The surface this binder covers on its target, a phosphoenolpyruvate guanylyltransferase from Chloroflexota, is made mostly of loops, bordered by the end of a helix and a few strand residues. The binder is a nanobody (VHH), numbered sequentially along its chain rather than by an antibody scheme. All structures here are computed, as is every judgment that an edit helps, harms or preserves binding; nothing is measured.

Target sequence: MKPWLIVPAKPLQEAKSRLAGILSTSQRAALSAHLLERTLRIAATSARFHRSLVVSRDPAALALAVRYGALPLLETGFDLNAALEQACRHASALGAAAALILPADLPRLRTTDLHALVAAFDENRRVAIAPSSDGGTNALLLPLPAPFRLAFGPNSFDVHCRQMTEAGCVPQPVCTATLRFDLDTPHDWQELAMAAPISVADL

Starting binder sequence: QVQLVESGGGLVQAEGSLRLSCLVSGDIPSKYNMGWYRQAPGKQREFVARIWITGVTRYADSVRGRFTISKDNSKKTLYLQMGSLQPEDTAVYYCRLASGEDYWGQGTQVTVSS

In silico complex, binder last:
């Protein structure tokens, strides 16, 4: 059974706030739309997902998701983890046995990263998890219904691994340079620009 | 080191009910999940139901609403309550315990006559 993909999306006009010193609001919105589109396109190209689901409170982000073949889900909660748990429940109710939670913050994401996450996963036992450079979680592939609570946020890699173990799952870290790099700060933007310049005008 | 013994199988008429039991003994790991699988003649073994240590359950679509997985930790027993049985439910039912490794019972035959 192929997993579902779940992508949380902040309102495009509010995204990437830590880049406000170097990008305008319209540039940050364009960047965020580009990253969402890229994430959905790479997931489709990988051929590893039954459905893609975008959860957001922003109708523009949901309209973009539909344009790229994803199911839209209007979030009803107040925070990232509430939105993700809503999305997991929705996917599970529609028959999903597993889901990859993948925020659209990974500008270097490749199909080989998605293959590695799927290869590390086993819906009966193993949960695939990709750490961020600062101790968070950049990807989480888990069985549905989720056997543990989602705890995305600061230091969440260790929290998720502990909860997996307590639930009787086996954490399987997937540590690639491309999964590890999330675009958040001006330093991240500078690093990305040095390696492969991003042009928001090309959107 | 872990032993799983299923019981409660048998012959039942369509629309009937059965309750399967799986007694767990030996050196039981502290962290595990349990489930039921089945294998019909000429088919591969398929998932039926799972229960995580947290109590979260999942069912195959074909049995959703008809079967209920549960466990009694004090009796070290896993259950599968099967209702509204159909001839398509005819199979050998296996208990599974998964931790670092999988442990399987020998199975119990369930036969549903029309």
């Amino acid at each position: 059974m192929k997993p579902w993909l779940i992508v949380p999306a902040k309102p495009l006009q509010e995204a990437k706030s830590r880049l406000a010193g170097i990008l305008s609001t319209s540039q940050r919105a364009a960047l965020s739309a580009h990253l969402l589109e890229r994430t959905l396109r790479i997931a489709a190209t990988s051929a590893r997902f039954h459905r893609s689901l975008v959860v957001s409170r922003d109708p523009a982000a949901l309209a973009l998701a539909v344009r790229y073949g994803a199911l839209p889900l209007l979030e009803t909660g107040f925070d990232l983890n509430a939105a993700l748990e809503q999305a997991c429940r929705h996917a599970s109710a529609l028959g999903a046995a597993a889901a990859l939670i993948l925020p659209a913050d990974l500008p270097r994401l490749r199909t080989t990263d998605l293959h590695a996450l799927v290869a590390a996963f086993d819906e009966n036992r193993r949960v695939a998890i990709a750490p961020s450079s600062d101790g968070g979680t950049n990807a989480l592939l888990l069985p549905l219904p989720a056997p543990f609570r989602l705890a995305f946020g600061p230091n969440s890699f260790d929290v998720h691994c502990r909860q997996m173990t307590e639930a009787g799952c086996v954490p399987q870290p997937v540590c690639t340079a491309t999964l590890r790099f999330d675009l958040d700060t001006p330093h991240d933007w500078q690093e990305l620009a040095m390696a492969a310049p991003i042009s928001v005008a090309d959107l | 080191q872990v032993q799983l013994v299923e019981s409660g199988g048998g012959l039942v008429q369509a629309e009937g009910s059965l309750r399967l039991s799986c007694l767990v003994s030996g050196d039981i790991p502290s962290k595990y999940n349990m489930g039921w699988y089945r294998q019909a003649p000429g088919k591969q073994r398929e998932f039926v139901a799972r229960i995580w240590i947290t109590g979260v359950t999942r069912y195959a679509d074909s049995v959703r609403g008809r079967f209920t997985i549960s466990k009694d930790n004090s009796k070290k027993t896993l259950y599968l309550q099967m209702g509204s049985l159909q001839p398509e439910d005819t199979a050998v039912y296996y208990c599974r315990l998964a931790s670092g490794e999988d442990y399987w019972g020998q199975g119990t035959q369930v036969t549903v006559s029309s």

In the starting model, the binder's CDR2 loop lies across the target's Pro143 to Pro147 stretch and reaches Ala167 and Cys169. The binder's Asn33, Tyr37 and Arg50 hydrogen-bond to target Asn124, while CDR3 meets target Arg125. Each variant is made from, and compared with, the best design so far, called the reference. Edits are always to the binder.

## Variant 1: position 96

Does arginine 96 to serine strengthen or weaken the complex with the target?

Prediction: It does neither, and the reference stays.

In CDR3, Arg96 only grazes target Asn124, and serine makes no lasting contact, so there is probably little to lose here. Elsewhere, the binder's Asn33 gains a hydrogen bond to the target's Gly168 backbone, while its Arg50 loses a salt bridge with target Glu123 and its Arg58 leaves target Ala97.

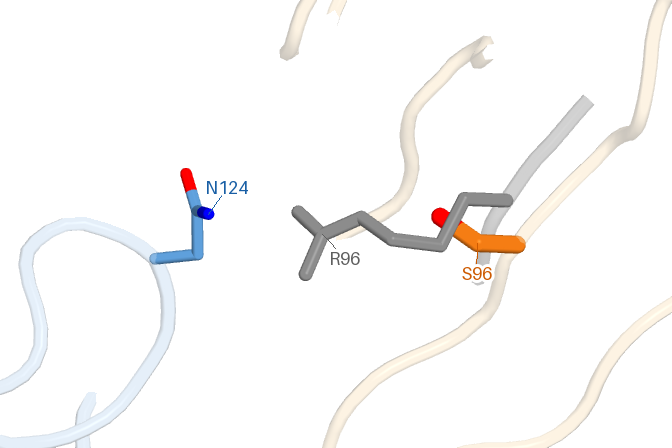
Arginine 96 to serine beside target Asn124, with the old side chain in gray, the new one in orange and the target in blue. The close-ups each come from a single predicted structure, whose polar contacts are dashed; some don't hold up in repeat predictions, and the text doesn't count them.

## Variant 2: position 53

Is the interaction with the target likely to be reinforced by isoleucine 53 to asparagine?

Prediction: Yes, greatly reinforced. This variant becomes the reference.

Ile53, in CDR2, simply rests against target Ala167. Asparagine keeps that contact and adds a hydrogen bond to the target's Glu166 backbone, along with a backbone-to-backbone bond to Ala167. The binder's Asn33 also bonds to the target's Gly168 backbone. Helix ends often expose backbone groups that lack partners, and a small amide probably satisfies them as a hydrocarbon side chain cannot.

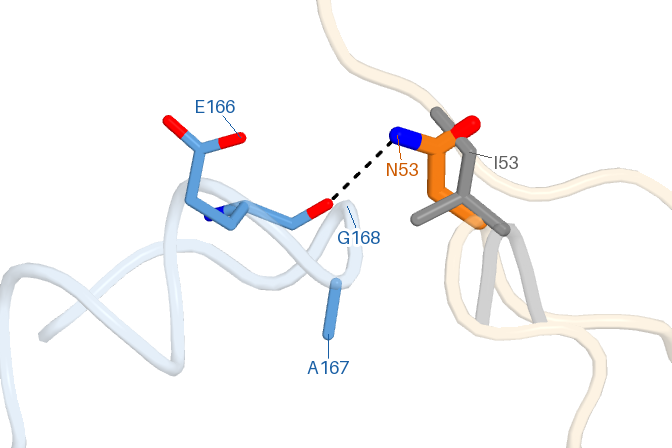
Isoleucine 53 to asparagine, with target Glu166, Ala167 and Gly168.

## Variant 3: position 102

What is the verdict on aspartate 102 to tyrosine?

Prediction: Detrimental. The reference is unchanged.

Asp102, in CDR3, forms a salt bridge with target Arg125. Tyrosine instead lies against target Asn124 and Arg125 and hydrogen-bonds to Asp122. The binder's Arg58 and Arg96 gain hydrogen bonds to the target's Ala96 backbone and Asn124, respectively, and Arg96 no longer sits close to the like charge of Arg125. With these neighbors, the gains apparently fail to repay the lost salt bridge.

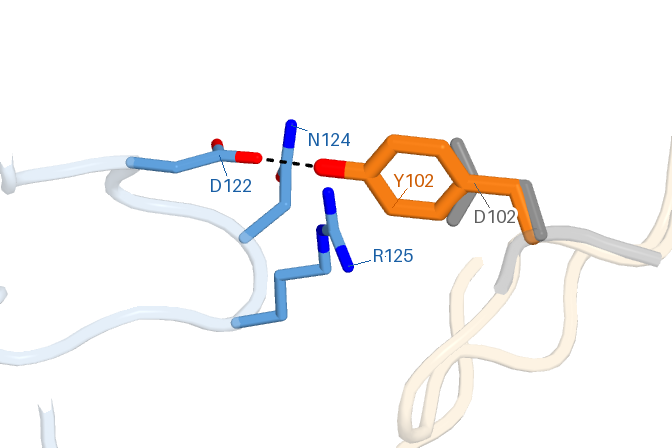
Aspartate 102 to tyrosine, with target Asp122, Asn124 and Arg125.

## Variant 4: position 58

What impact does arginine 58 to asparagine have on binding strength?

Prediction: Binding strength decreases, so the edit is dropped.

Arg58, in CDR2, stretches along target Ala97 and Pro145 and hydrogen-bonds to the Leu144 backbone. Asparagine bonds to the backbones of Leu144 and Pro145 but gives up the packing. The long hydrocarbon stem of arginine seems to matter as well as its polar tip.

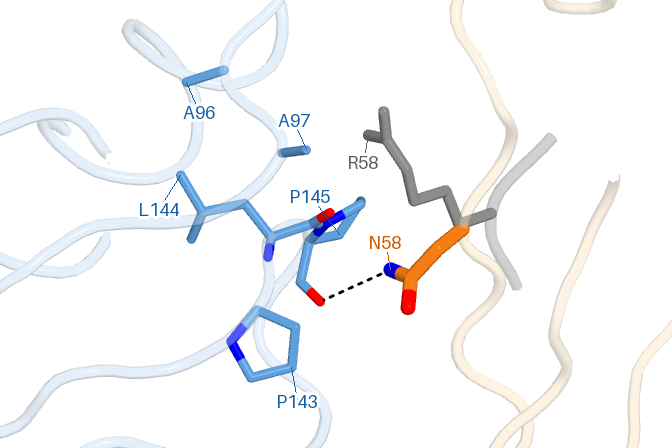
Arginine 58 to asparagine, with target Ala96, Ala97 and Pro143 to Pro145.

## Variant 5: position 100

Is the glycine 100 to alanine variant predicted to be the better binder?

Prediction: No, it is comparable, and the reference stays.

Gly100, in CDR3, hydrogen-bonds through its backbone to target Arg125. Alanine lacks that bond and only brushes target Arg125 and Val170. The position appears to have room for a side chain, though a methyl group brings no net benefit.

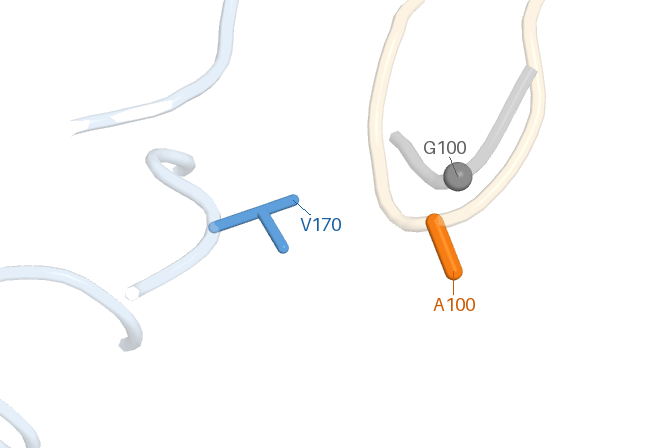
Glycine 100 to alanine beside target Val170.

## Variant 6: positions 52, 53 and 99

Do tryptophan 52 to tyrosine, asparagine 53 to valine and serine 99 to glutamine together make a better or a worse binder?

Prediction: A far worse binder. None of the edits is kept.

In the reference, Trp52 of CDR2 nestles against target Pro143, Pro147, Gly168 and Cys169. Asn53 bonds to the target's helix end, and Ser99 of CDR3 lightly touches target Arg125 and Val170. The variant cannot be placed reliably on the target, so its contacts are unknown. A smaller ring at 52 and the loss of the amide at 53 are plausible causes, but no single edit can be blamed.

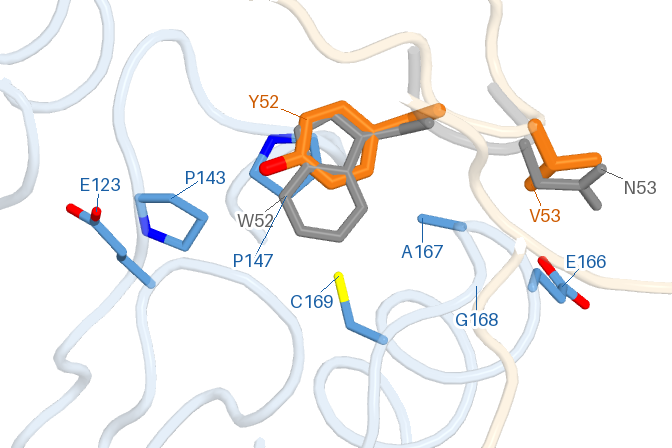
Tryptophan 52 to tyrosine and asparagine 53 to valine, with target residues including Pro143, Pro147 and Glu166 to Cys169.

## Variant 7: positions 33, 96 and 101

Do asparagine 33 to tyrosine, arginine 96 to threonine and glutamate 101 to aspartate strengthen or weaken the complex?

Prediction: They weaken it greatly, and all are discarded.

Asn33, in CDR1, bridges the backbones of target Asn124 and Gly168. Tyrosine keeps the first hydrogen bond but merely leans on Gly168, which the binder's Trp52 no longer touches. Arg96, which in this reference lies against target Asn124 and bonds to its backbone, gives way to a threonine with no stable contact. Either acid at 101 hardly reaches target Arg125. A new salt bridge from the binder's Arg58 to target Glu123 does not rescue the variant. Crowding at 33 may contribute, but the edits cannot be separated.

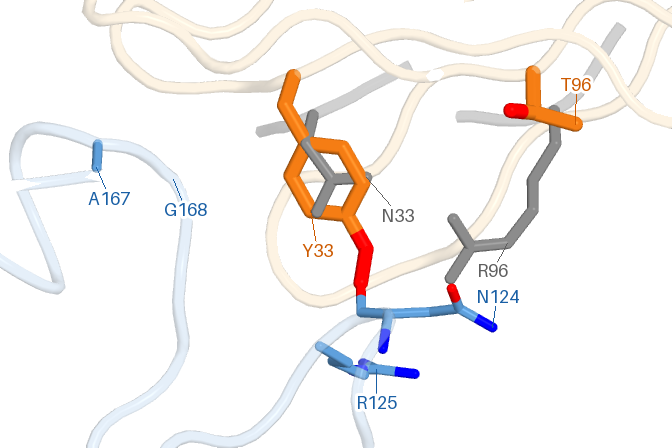
Asparagine 33 to tyrosine and arginine 96 to threonine, with target Asn124, Arg125, Ala167 and Gly168.

## Variant 8: position 31

Is the interaction likely to be reinforced by lysine 31 to leucine?

Prediction: No, it is likely undermined. The reference stays.

Lys31, in CDR1, lies against target Thr165 and Glu166 and forms a salt bridge with the latter. Leucine retains only the Thr165 contact. The likely cost is giving up Glu166 and getting nothing in return.

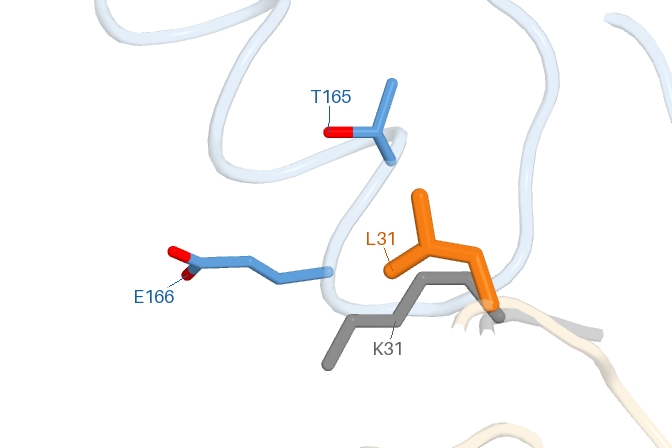
Lysine 31 to leucine, with target Thr165 and Glu166.

## Variant 9: position 53

What is the verdict on asparagine 53 to phenylalanine?

Prediction: Severely detrimental. Asparagine stays.

Asn53 hydrogen-bonds to the backbone at target Glu166 and Ala167, whereas with phenylalanine no trustworthy complex emerges. The ring cannot replace the amide's hydrogen bonding and may be too bulky for such a close approach. Together with the isoleucine comparison, this suggests a site suited to a compact polar residue.

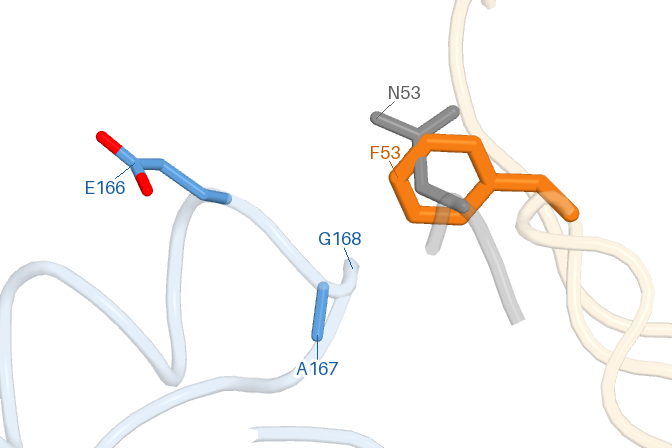
Asparagine 53 to phenylalanine, with target Glu166, Ala167 and Gly168.

## Variant 10: position 56

How does valine 56 to arginine affect binding strength?

Prediction: Binding strength decreases, and the edit is set aside.

Val56, in CDR2, sits against target Pro145 and Pro147. Arginine touches target Pro147 and Ala167 instead, and the binder shifts. Its Lys31 leaves target Thr165, its Trp52 leaves target Gly168, and its Asn33 loses the bond to the target's Asn124 backbone. A long, charged side chain seems to fit poorly on these nonpolar rings, disturbing contacts well beyond its own.

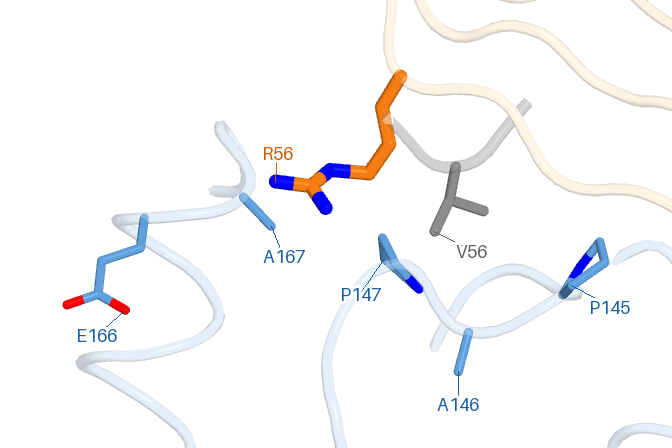
Valine 56 to arginine, with target Pro145 to Pro147, Glu166 and Ala167.

## Variant 11: position 54

Is the threonine 54 to serine variant predicted to be the better binder?

Prediction: No, it is worse, and the reference is retained.

Both residues at this CDR2 position hydrogen-bond to the target's Pro147 backbone, but only threonine also touches target Ala167. Its extra methyl group probably supplies that packing, so preserving the hydroxyl alone is not enough.

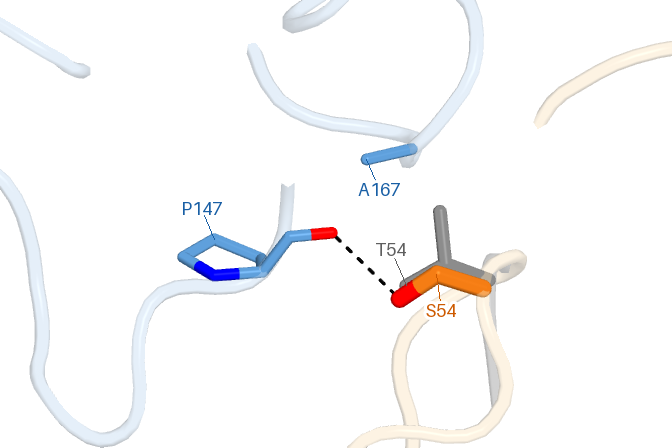
Threonine 54 to serine, with target Pro147 and Ala167.

## Variant 12: positions 96, 100 and 102

Do arginine 96 to tyrosine, glycine 100 to leucine and aspartate 102 to tyrosine together yield a better or a worse binder?

Prediction: A better binder. All these CDR3 edits enter the reference.

Like the arginine before it, Tyr96 contacts and hydrogen-bonds to target Asn124, but it brings no positive charge near target Arg125. Leu100 keeps glycine's backbone bond to Arg125 and reaches target Val170. Tyr102 trades the Arg125 salt bridge for packing along target Asp122, Asn124 and Arg125, with hydrogen bonds to Asp122 and Asn124. The binder's Ala98 now meets Arg125 too, and its Arg58 bonds to the target's Ala96 backbone.

Tyr102 alone was predicted to be harmful, so either its value depends on its neighbors or the other edits outweigh its cost. The credit belongs to the combination.

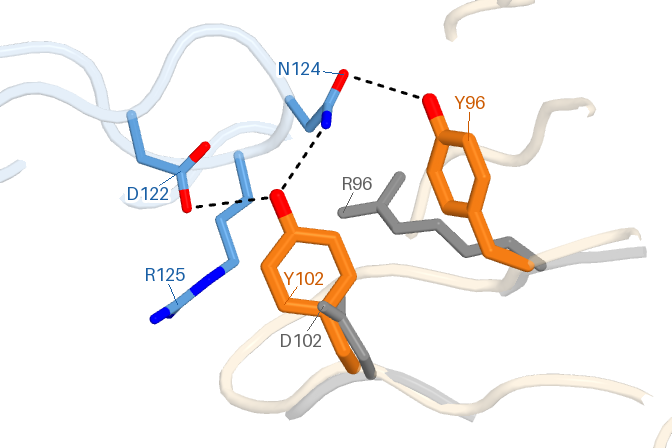
Aspartate 102 to tyrosine and arginine 96 to tyrosine, with target Asp122, Asn124 and Arg125.

## Variant 13: position 58

Does arginine 58 to isoleucine strengthen or weaken the complex?

Prediction: It weakens it greatly. Arginine stays.

Arg58 now bonds to the backbones of target Ala96 and Leu144 while lying along Ala97 and Pro145. The isoleucine variant finds no dependable placement. Asparagine offered polarity without reach, and isoleucine offers a short, branched hydrocarbon without polarity, so the site probably needs length and hydrogen bonding together.

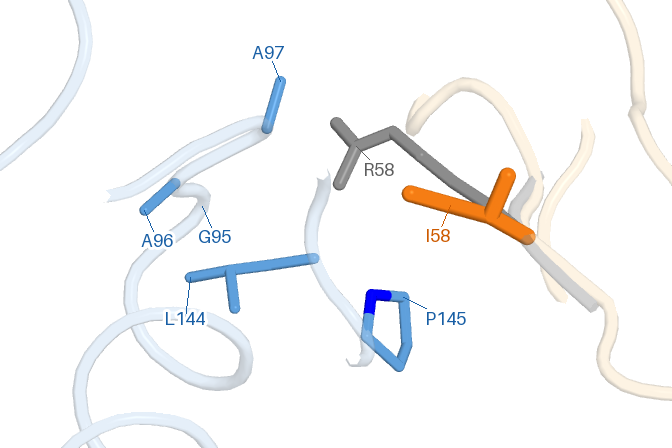
Arginine 58 to isoleucine, laid onto the earlier design's pose, with target Gly95 to Ala97, Leu144 and Pro145.

## Variant 14: position 31

Is the interaction likely to be reinforced by lysine 31 to proline?

Prediction: Yes, likely reinforced. This variant becomes the reference.

Like leucine, proline gives up lysine's salt bridge with target Glu166 and keeps the Thr165 contact. Unlike leucine, it also settles against target Gly168, Cys169 and Val170. The close fit of its compact ring seems to more than repay the lost charge pair, and it may also stiffen CDR1.

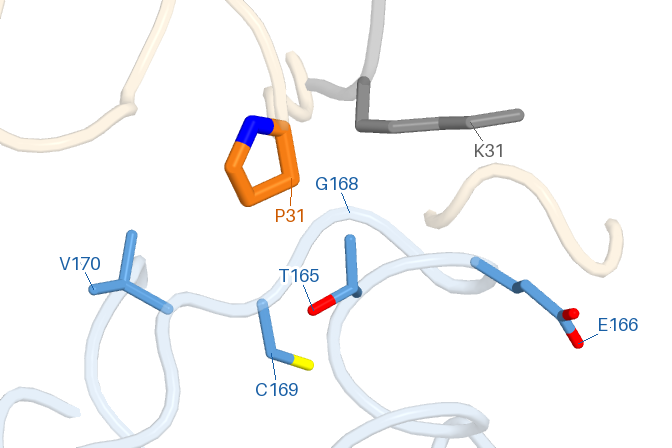
Lysine 31 to proline, with target Thr165, Glu166 and Gly168 to Val170.

## Variant 15: position 96

What is the verdict on tyrosine 96 to isoleucine?

Prediction: Detrimental. Tyrosine stays.

Tyr96 both lies against target Asn124 and hydrogen-bonds to it, while isoleucine holds no consistent contact. The binder also loses the links from its Arg50 to target Glu123, its Arg58 to target Ala96 and its Ala98 to target Arg125. Serine cost nothing when it replaced an arginine that scarcely reached the target, but here the replaced residue is well engaged and may steady its neighbors.

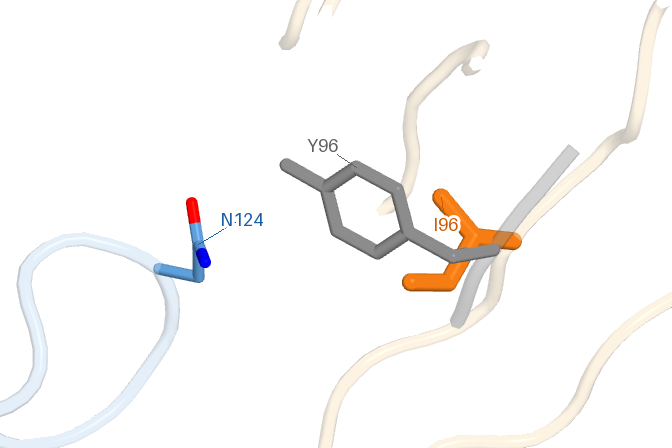
Tyrosine 96 to isoleucine beside target Asn124.

## Variant 16: position 32

What impact does tyrosine 32 to histidine have on binding strength?

Prediction: Binding strength is essentially unaffected, and the reference stays.

Either ring at this CDR1 position only skims target Gly168. The binder's Arg50 loses its packing against target Asn124, at no evident cost. Position 32 appears peripheral to the interface.

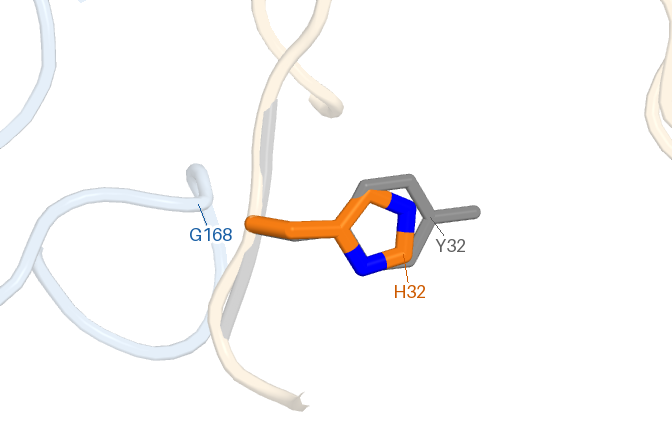
Tyrosine 32 to histidine beside target Gly168.

## The resulting design

The best design is variant 14, which carries lysine 31 to proline, isoleucine 53 to asparagine, arginine 96 to tyrosine, glycine 100 to leucine and aspartate 102 to tyrosine. It is predicted to bind far better than the starting design, and its interface is modelled with confidence.

Final binder sequence: QVQLVESGGGLVQAEGSLRLSCLVSGDIPSPYNMGWYRQAPGKQREFVARIWNTGVTRYADSVRGRFTISKDNSKKTLYLQMGSLQPEDTAVYYCYLASLEYYWGQGTQVTVSS

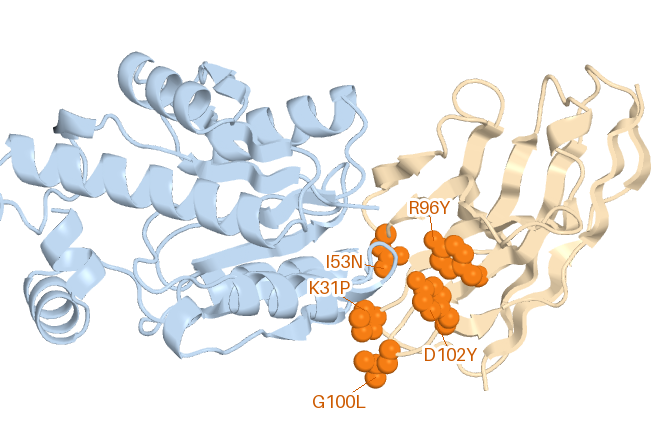
The final complex, with the target in pale blue, the binder in pale orange and the side chains that differ from the start as orange spheres.

## What this target wants

The predictions favor compact residues around the target's helix end: asparagine at binder position 53 to bond with the backbone, and proline at 31 to fit against Thr165 and Gly168 to Val170. Along the target's proline-rich loop, they favor threonine at 54 for both its hydroxyl and its methyl, valine at 56 for nonpolar packing, and arginine at 58 for its reach and polar tip. Around target Asp122 to Arg125, they favor Tyr96, Leu100 and Tyr102 as a set, combining packing with hydrogen bonds. The binder's Asn33, Tyr37, Arg50 and Trp52 also carry the modelled interface, though none is tested alone.

The predictions argue against large hydrophobic residues at 53, shorter side chains at 58, arginine at 56, serine at 54 and replacing Tyr96 with isoleucine. They favor giving up a salt bridge, at 31 or 102, only where enough new contact takes its place.